# Substitutions in a minibinder against ribosomal RNA large subunit methyltransferase H

The target was ribosomal RNA large subunit methyltransferase H from the Terrabacteria group.

Target sequence: MQLTIIAVGSLREKYWREAAREYERRLLPYTKVRIQEIPPERVSDENSPVQVLQALQKEAAKIRKALPGNQTLVVLDVAGRSMSSPELAAWLEQEATYGRGSVTMLIGGSYGLDSSLLAQADLKLSFSAFTFPHQLMRVILLEQIYRAIKIQRGEAYHK

Starting binder sequence: SSSSEAESFAKAILKALKAQAKANGEDDPEELERAAEMVVRIMEDLFGKDFGFDPEWVRRFVSS

Predicted structure:
């Protein structure tokens, strides 16, 4: 199964980049994971709903160009479906066995994601009711994928 | 990286998480504690148990 992470923004601190690389390294024997960063759109007046909407629409256009063909789209959203690690493990296995074999997981930037992308999603996924900064969310997502694979394989993984 | 740098960074992230939760009205202390524990688990997994964050520290951080 192929996993793609599309994230708006970059990991600006060395330790976030190192943390992400470590989980990518751990995942390499099990699955192909591709991470593609989308440049965030600048907003001059963050209190302007029109400017925020325009930035989100421009980001959405870039995201759509990056989407793999014939893929299952997952959006990370605090209002989404809550899944435990065993539930995520089962869901990923079902997508690999009976689905399209290609899953894209999308992380929005500072202003979230355009509503058209949310409507397009096959699954809206929540790991927590709390809104995490996007850099932390990427590390959390990678760790949760690794945890799910360890569960699928019946392998020990602690803390 | 060194455990001292990782500890300082984790404290900064947890402080930022608490501030963001307060700003968003996400002030349920049990949910903040769970979020903080998730961050601590990831940091311990990456940098080892020399991290200095224990369950009592997390509870004090959340409630302070």
């Amino acid at each position: 199964m192929q996993l793609t992470i599309i994230a708006v923004g970059s990991l600006r601190e060395k330790y976030w980049r190192e943390a992400a690389r470590e989980y990518e390294r751990r995942l390499l024997p099990y699955t192909k994971v591709r991470i593609q960063e989308i440049p965030p759109e600048r907003v001059s007046d963050e209190n302007s709903p029109v400017q925020v909407l325009q930035a989100l629409q421009k980001e959405a256009a870039k995201i759509r160009k990056a989407l793999p063909g014939n893929q299952t789209l997952v959006v990370l959203d605090v209002a989404g479906r809550s899944m435990s690690s065993p539930e995520l493990a089962a869901w990923l296995e079902q997508e690999a066995t009976y689905g399209r074999g290609s899953v894209t997981m999308l992380i929005g930037g500072s202003y979230g994601l355009d509503s058209s992308l949310l409507a397009q999603a096959d699954l809206k996924l929540s790991f927590s009711a709390f809104t995490f900064p996007h850099q932390l969310m990427r590390v959390i997502l990678l760790e949760q994928i690794y945890r799910a694979i360890k569960i699928q394989r019946g392998e020990a993984y602690h803390k | 990286s060194s455990s001292s740098e990782a500890e300082s960074f984790a404290k900064a992230i947890l402080k930022a998480l608490k501030a963001q939760a307060k700003a968003n009205g996400e002030d349920d202390p049990e949910e903040l504690e769970r979020a903080a524990e998730m961050v601590v688990r990831i940091m311990e997994d990456l940098f080892g148990k020399d991290f200095g964050f224990d369950p009592e520290w997390v509870r004090r951080f959340v409630s302070s």

Every structure and binding outcome here was predicted, and none was measured.

## Design 1: Met38 to Arg and Asp45 to Ser

With binder substitutions Met38 to Arg and Asp45 to Ser, predicted binding deteriorated relative to the starting design, which remained the reference. In the binder's second helix, Met38 had rested against target Ile140, while Asp45 had hydrogen-bonded to target Tyr23 and Tyr157 and formed a salt bridge with target Arg26. The variant could not be placed reliably. Either adding charge at a hydrophobic contact or removing the carboxylate could have been responsible.

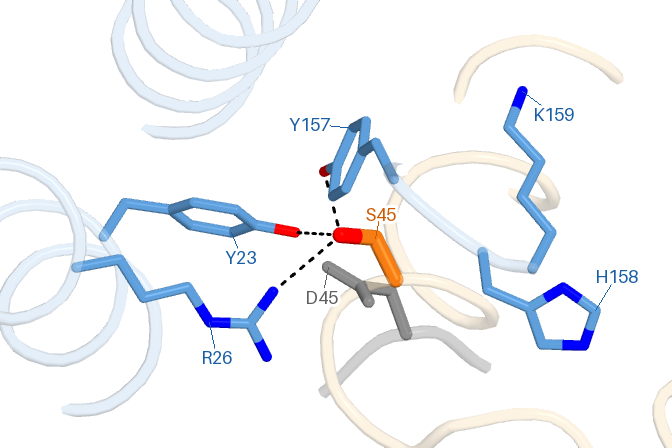
Binder Asp45 to Ser, with the old side chain gray, the new one orange, and target residues including Tyr23, Arg26 and Tyr157 blue. The close-ups each come from a single predicted structure, whose polar contacts are dashed; the description keeps to bonds found in a majority of the models.

## Design 2: Gln20 to Thr

For Gln20 to Thr, the predicted verdict was an equivalent binder, and the reference stayed. Gln20, in the first helix, had hydrogen-bonded to the backbone of target Thr131, whereas the shorter threonine simply lay against that residue. Binder Ile13 and Arg41 gained contacts with target Leu136 and Lys159, respectively. The hydrogen bond was apparently dispensable, or its loss was offset.

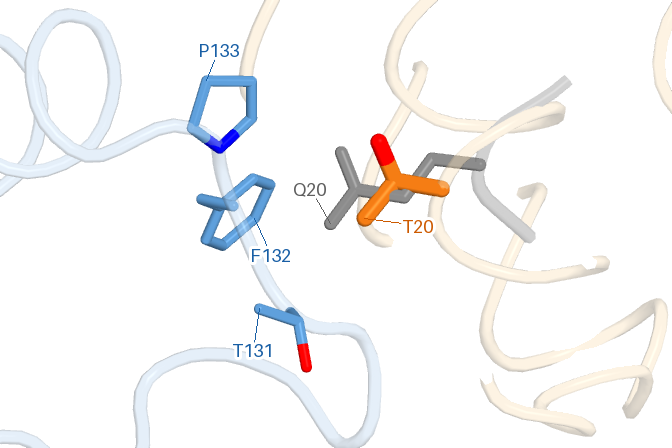
Binder Gln20 to Thr beside target Thr131, Phe132 and Pro133.

## Design 3: Ala35 to Gln

Set against the reference, the Ala35 to Gln variant was predicted to bind far more tightly, and it became the new reference. Ala35, in the second helix, had touched target Phe130 and Phe132. Glutamine kept both contacts and added hydrogen bonds to the backbone of target Phe130 and Thr131. Nearby, binder Asp28 met target Phe130, and binder Glu31 gained hydrogen bonds to target Ser128 and the backbone of Ala129. The longer side chain probably let its amide satisfy backbone groups in this target loop, which a methyl group cannot do.

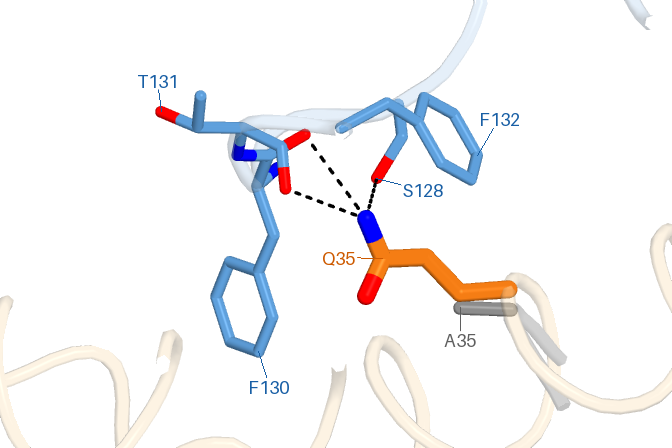
Binder Ala35 to Gln with target Ser128, Phe130, Thr131 and Phe132.

## Design 4: Gln20 to His

Once Gln20 was changed to His, the binder was expected to grip about as tightly as the reference, which was retained. Histidine hydrogen-bonded to target Thr131 in place of the old backbone bond, stayed against target Pro133 and reached Phe132. Contacts elsewhere were both gained and lost, including a loss between binder Leu32 and target Phe130, so the changes may have cancelled.

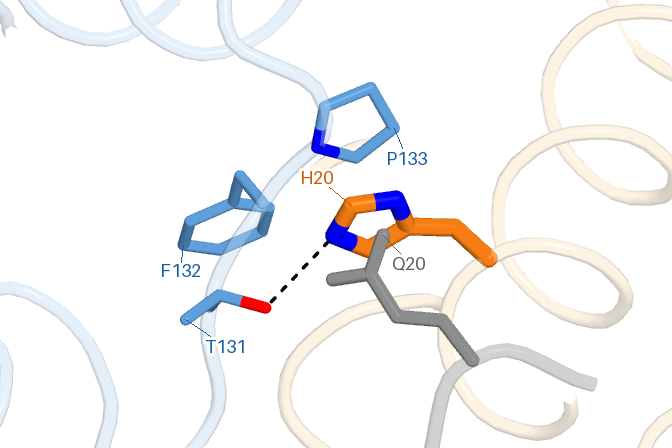
Binder Gln20 to His beside target Thr131, Phe132 and Pro133.

## Design 5: Arg41 to Glu

Relative to the reference, Arg41 to Glu seemed to leave predicted complex formation unaffected, and it was not kept. Arg41, in the second helix, had lacked a consistent partner, while glutamate formed a salt bridge with target Arg147. Such pairs often contribute little when water competes for both charges, which may have applied here.

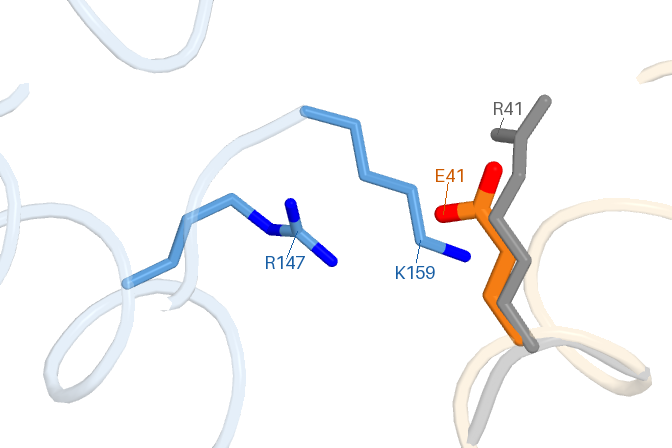
Binder Arg41 to Glu with target Arg147 and Lys159.

## Design 6: Phe9 to Met and Asp28 to Ile

For the variant combining Phe9 to Met and Asp28 to Ile, modelled binding deteriorated sharply, and both were dropped. Phe9, in the first helix, had lain against target Tyr15 and Trp16, and loop residue Asp28 against target Phe130. No dependable bound arrangement emerged. Losing aromatic packing was a plausible cost, but so was disturbing the binder's loop with a branched hydrophobic residue.

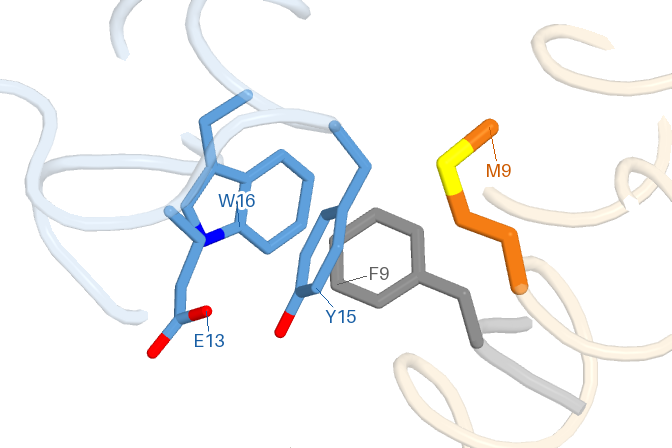
Binder Phe9 to Met near target Glu13, Tyr15 and Trp16.

## Design 7: Ile42 to Phe

The computed verdict on Ile42 to Phe was a severely impaired binder, leaving the reference in place. From the second helix, Ile42 had nestled among Tyr23, Ile140 and Glu143 of the target's helices. The variant's position on the target was uncertain, but a large, rigid ring may have fitted this space poorly despite being hydrophobic.

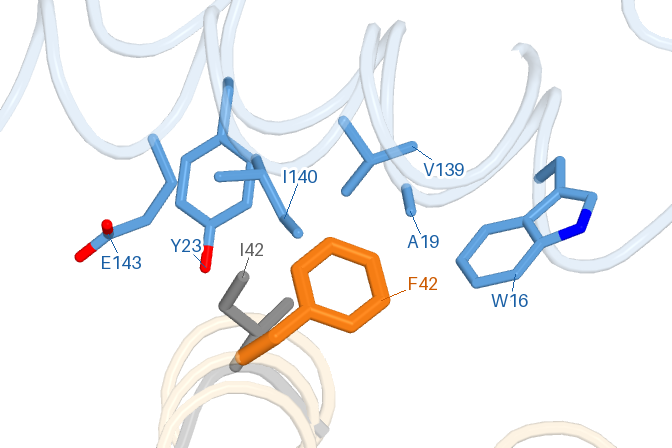
Binder Ile42 to Phe, superimposed on the earlier design's pose, among target residues including Tyr23, Ile140 and Glu143.

## Design 8: Ile42 to His

Compared with the reference, the Ile42 to His variant was predicted to bind far more weakly and was discarded. Again, no trustworthy complex showed what replaced the contacts with target Tyr23, Ile140 and Glu143. Since a polar ring and a nonpolar ring both fared badly, the site probably favored isoleucine's branched aliphatic shape.

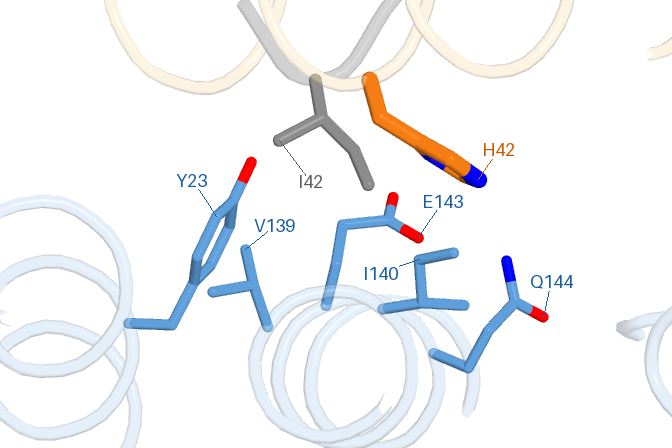
Binder Ile42 to His with target Tyr23, Val139, Ile140, Glu143 and Gln144.

## Design 9: Ser2 to Trp and Ala6 to Val

With Ser2 to Trp and Ala6 to Val in place, the binder was expected to hold the target more loosely, so the reference stood. Both original residues, early in the first helix, had only grazed target Tyr15. Neither larger replacement made a lasting contact, although binder Ile42 gained one with target Val139. The contacts did not clearly explain the decline.

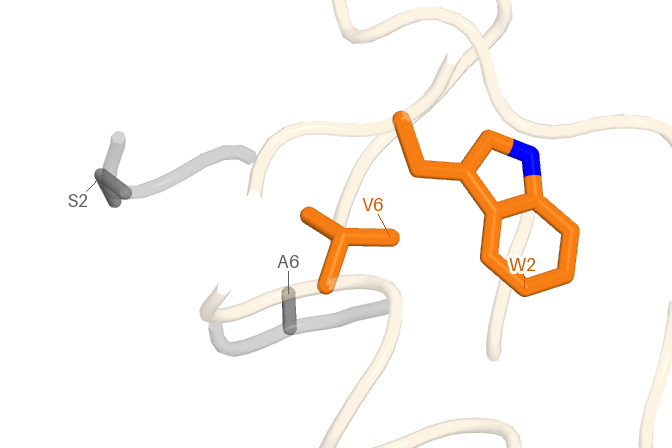
Binder Ser2 to Trp and Ala6 to Val, with the old binder overlaid on the new pose and no target residue near enough to draw.

## Design 10: Glu5 to Ile and Ala21 to Leu

Together, Glu5 to Ile and Ala21 to Leu seemed to strongly disfavor the modelled complex, and neither was kept. In the first helix, Glu5 had touched and hydrogen-bonded to target Tyr15, while Ala21 had brushed target Phe130. The variant found no convincing placement. Isoleucine could not supply that hydrogen bond, and leucine might have crowded the target loop, but their effects were not separated.

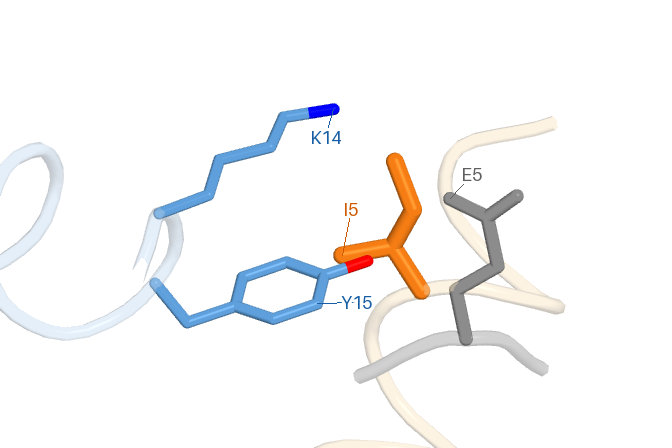
Binder Glu5 to Ile, superimposed on the earlier design's pose, beside target Lys14 and Tyr15.

## Design 11: Glu26 to Phe

For Glu26 to Phe, predicted binding fell steeply, and the reference was unchanged. From the binder's loop, Glu26 had leaned on target Phe130 and hydrogen-bonded to the backbone of target Thr131. Phenylalanine touched target Ala129 and Phe130 but lost that bond. Binder Leu17, Asp28 and Glu31 also lost their respective interactions with target Leu136, Phe130 and Ser128. Nonpolar contact apparently could not replace the polar network around this loop.

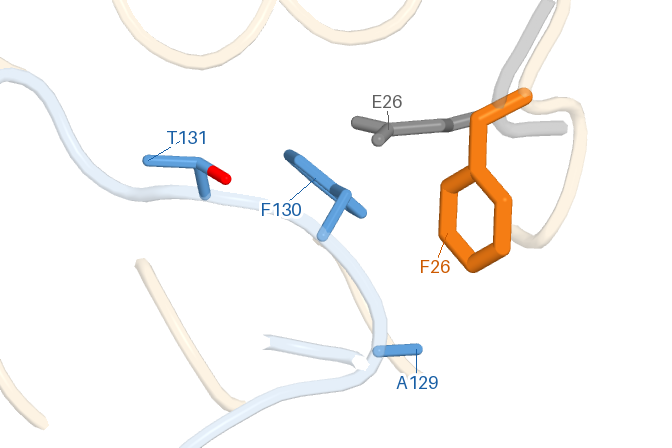
Binder Glu26 to Phe with target Ala129, Phe130 and Thr131.

## Design 12: Ala16 to Gln and Lys49 to Leu

For Ala16 to Gln with Lys49 to Leu, the predicted verdict was an improved binder, and both joined Gln35 in the new reference. Neither original residue had engaged the target consistently. Gln16, in the first helix, just reached target Pro133, while loop residue Leu49 still had no regular partner. Binder Phe9 and Leu17 even lost contacts with target Trp16 and Leu136, respectively. The contacts did not explain the gain, and neither substitution could be credited alone.

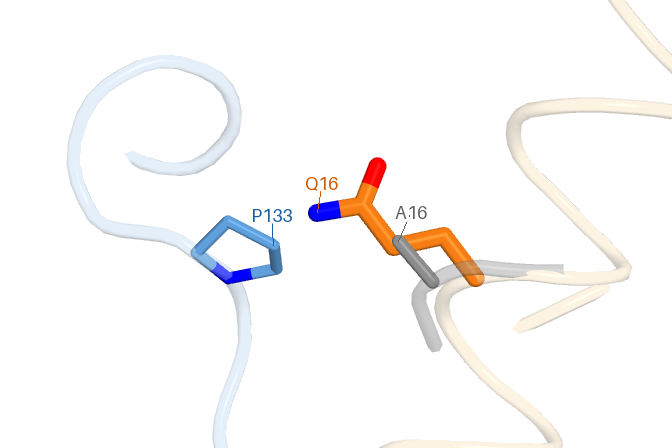
Binder Ala16 to Gln near target Pro133.

## Design 13: Gln20 to His and Leu46 to Arg

Against this reference, the variant with Gln20 to His and Leu46 to Arg was computed to bind much more weakly and was set aside. His20 made the same contacts as in design 4. Leu46, in the second helix, had sat against target Ala19, Glu22 and Tyr23. Arginine gave up Tyr23 and formed a salt bridge with target Glu18, while binder Met38 lost target Phe132 and Ile140. Because His20 alone had been neutral in an earlier reference, arginine was the likelier cause, perhaps by sacrificing hydrophobic packing.

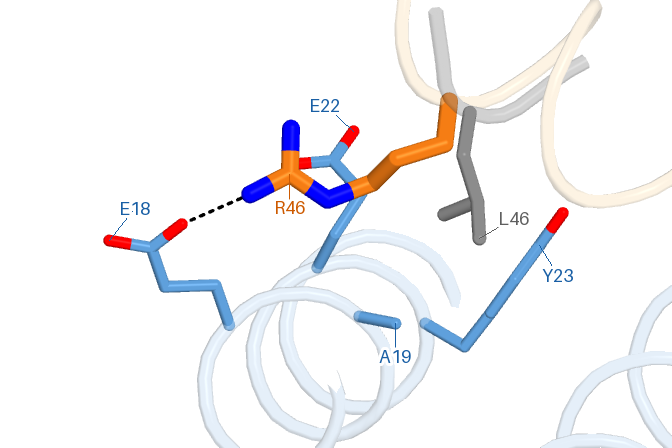
Binder Leu46 to Arg with target Glu18, Ala19, Glu22 and Tyr23.

## Design 14: Asp27 to Arg and Leu32 to Lys

After Asp27 to Arg and Leu32 to Lys, the expected grip was far looser, and the reference stayed. Loop residue Asp27 had only skimmed target Phe130, while Leu32, in the second helix, had rested against it. The new complex could not be modelled with confidence. Lysine may have been a poor replacement at a hydrophobic contact, or the charge reversal may have unsettled the binder's loop.

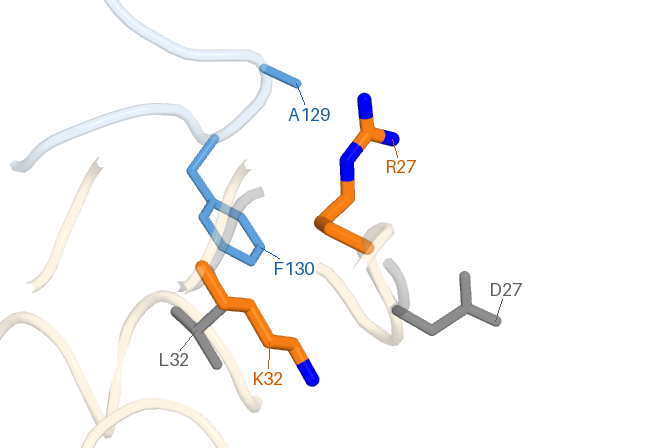
Binder Leu32 to Lys and Asp27 to Arg beside target Ala129 and Phe130.

## Design 15: Gln20 to His and Val58 to Ile

Relative to the reference, Gln20 to His with Val58 to Ile was predicted to favor complex formation, and both were carried forward. His20 again hydrogen-bonded to target Thr131 and lay against Phe132 and Pro133. Binder Gln35 gained a hydrogen bond to target Ser128, while binder Leu32 and Met38 lost target Phe130 and Phe132, respectively. Position 58, in the third helix, had no persistent target contact before or after. Since His20 alone had been neutral, the gain may have depended on Ile58 altering the binder's own packing, or on the substitutions inherited from design 12.

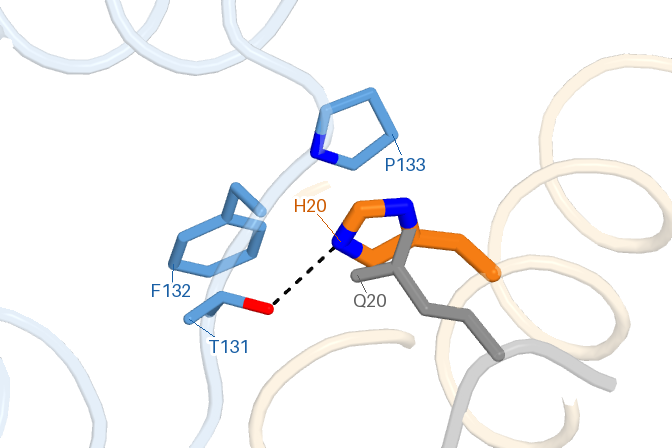
Binder Gln20 to His with target Thr131, Phe132 and Pro133.

## Design 16: Glu44 to Asn

For Glu44 to Asn, computed binding deteriorated greatly, and the substitution was rejected. Glu44, in the second helix, had made only glancing contact with target His158, and asparagine had no stable partner. So small a contact change did not account for so large an effect, though asparagine's weaker preference for helices may have contributed.

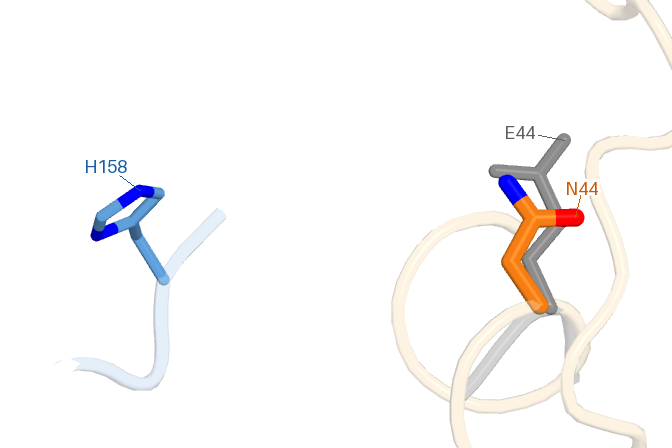
Binder Glu44 to Asn near target His158.

## The overall best design

Design 15 was the best, with predicted binding far better than at the start and a confidently modelled interface. It carried Ala16 to Gln, Gln20 to His, Ala35 to Gln, Lys49 to Leu and Val58 to Ile.

Final sequence: SSSSEAESFAKAILKQLKAHAKANGEDDPEELERQAEMVVRIMEDLFGLDFGFDPEWIRRFVSS

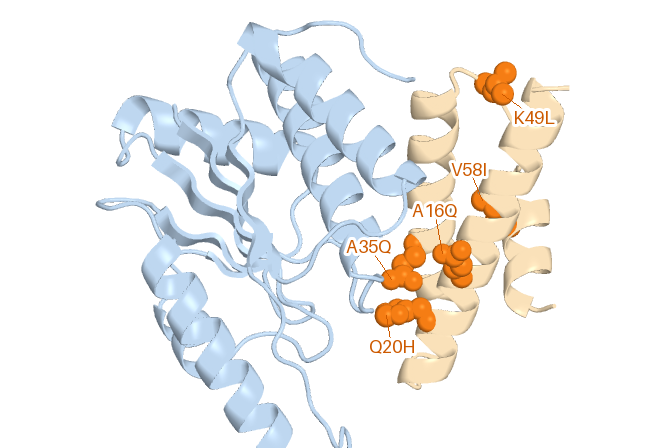
The final complex, with the target pale blue, the binder pale orange and the side chains that differ from the start shown as orange spheres.

## What this target wanted from a binder

Along the target loop from Ser128 to Pro133, the predictions favored side chains that combined packing with hydrogen bonding. Binder Gln35 gave the clearest evidence, supported by Glu26 and Glu31. Binder position 20 tolerated glutamine, threonine or histidine.

Against the target's helices, the favored design used hydrophobic side chains: binder Phe9 and Ile13 at target Tyr15 and Trp16, binder Met38 and Val39 at target Ile140 and Leu136, and the binder's aliphatic Ile42 and Leu46 around target Tyr23. Beside them, binder Asp45 supplied a carboxylate for target Tyr23, Arg26 and Tyr157. Of these binder positions, only 42 was tested alone.

The predictions favored keeping binder Glu44 and avoiding rings at 42 and phenylalanine at 26. Less directly, paired substitutions argued against positive charges at binder positions 32, 38 and 46, and against added bulk at 2 and 6.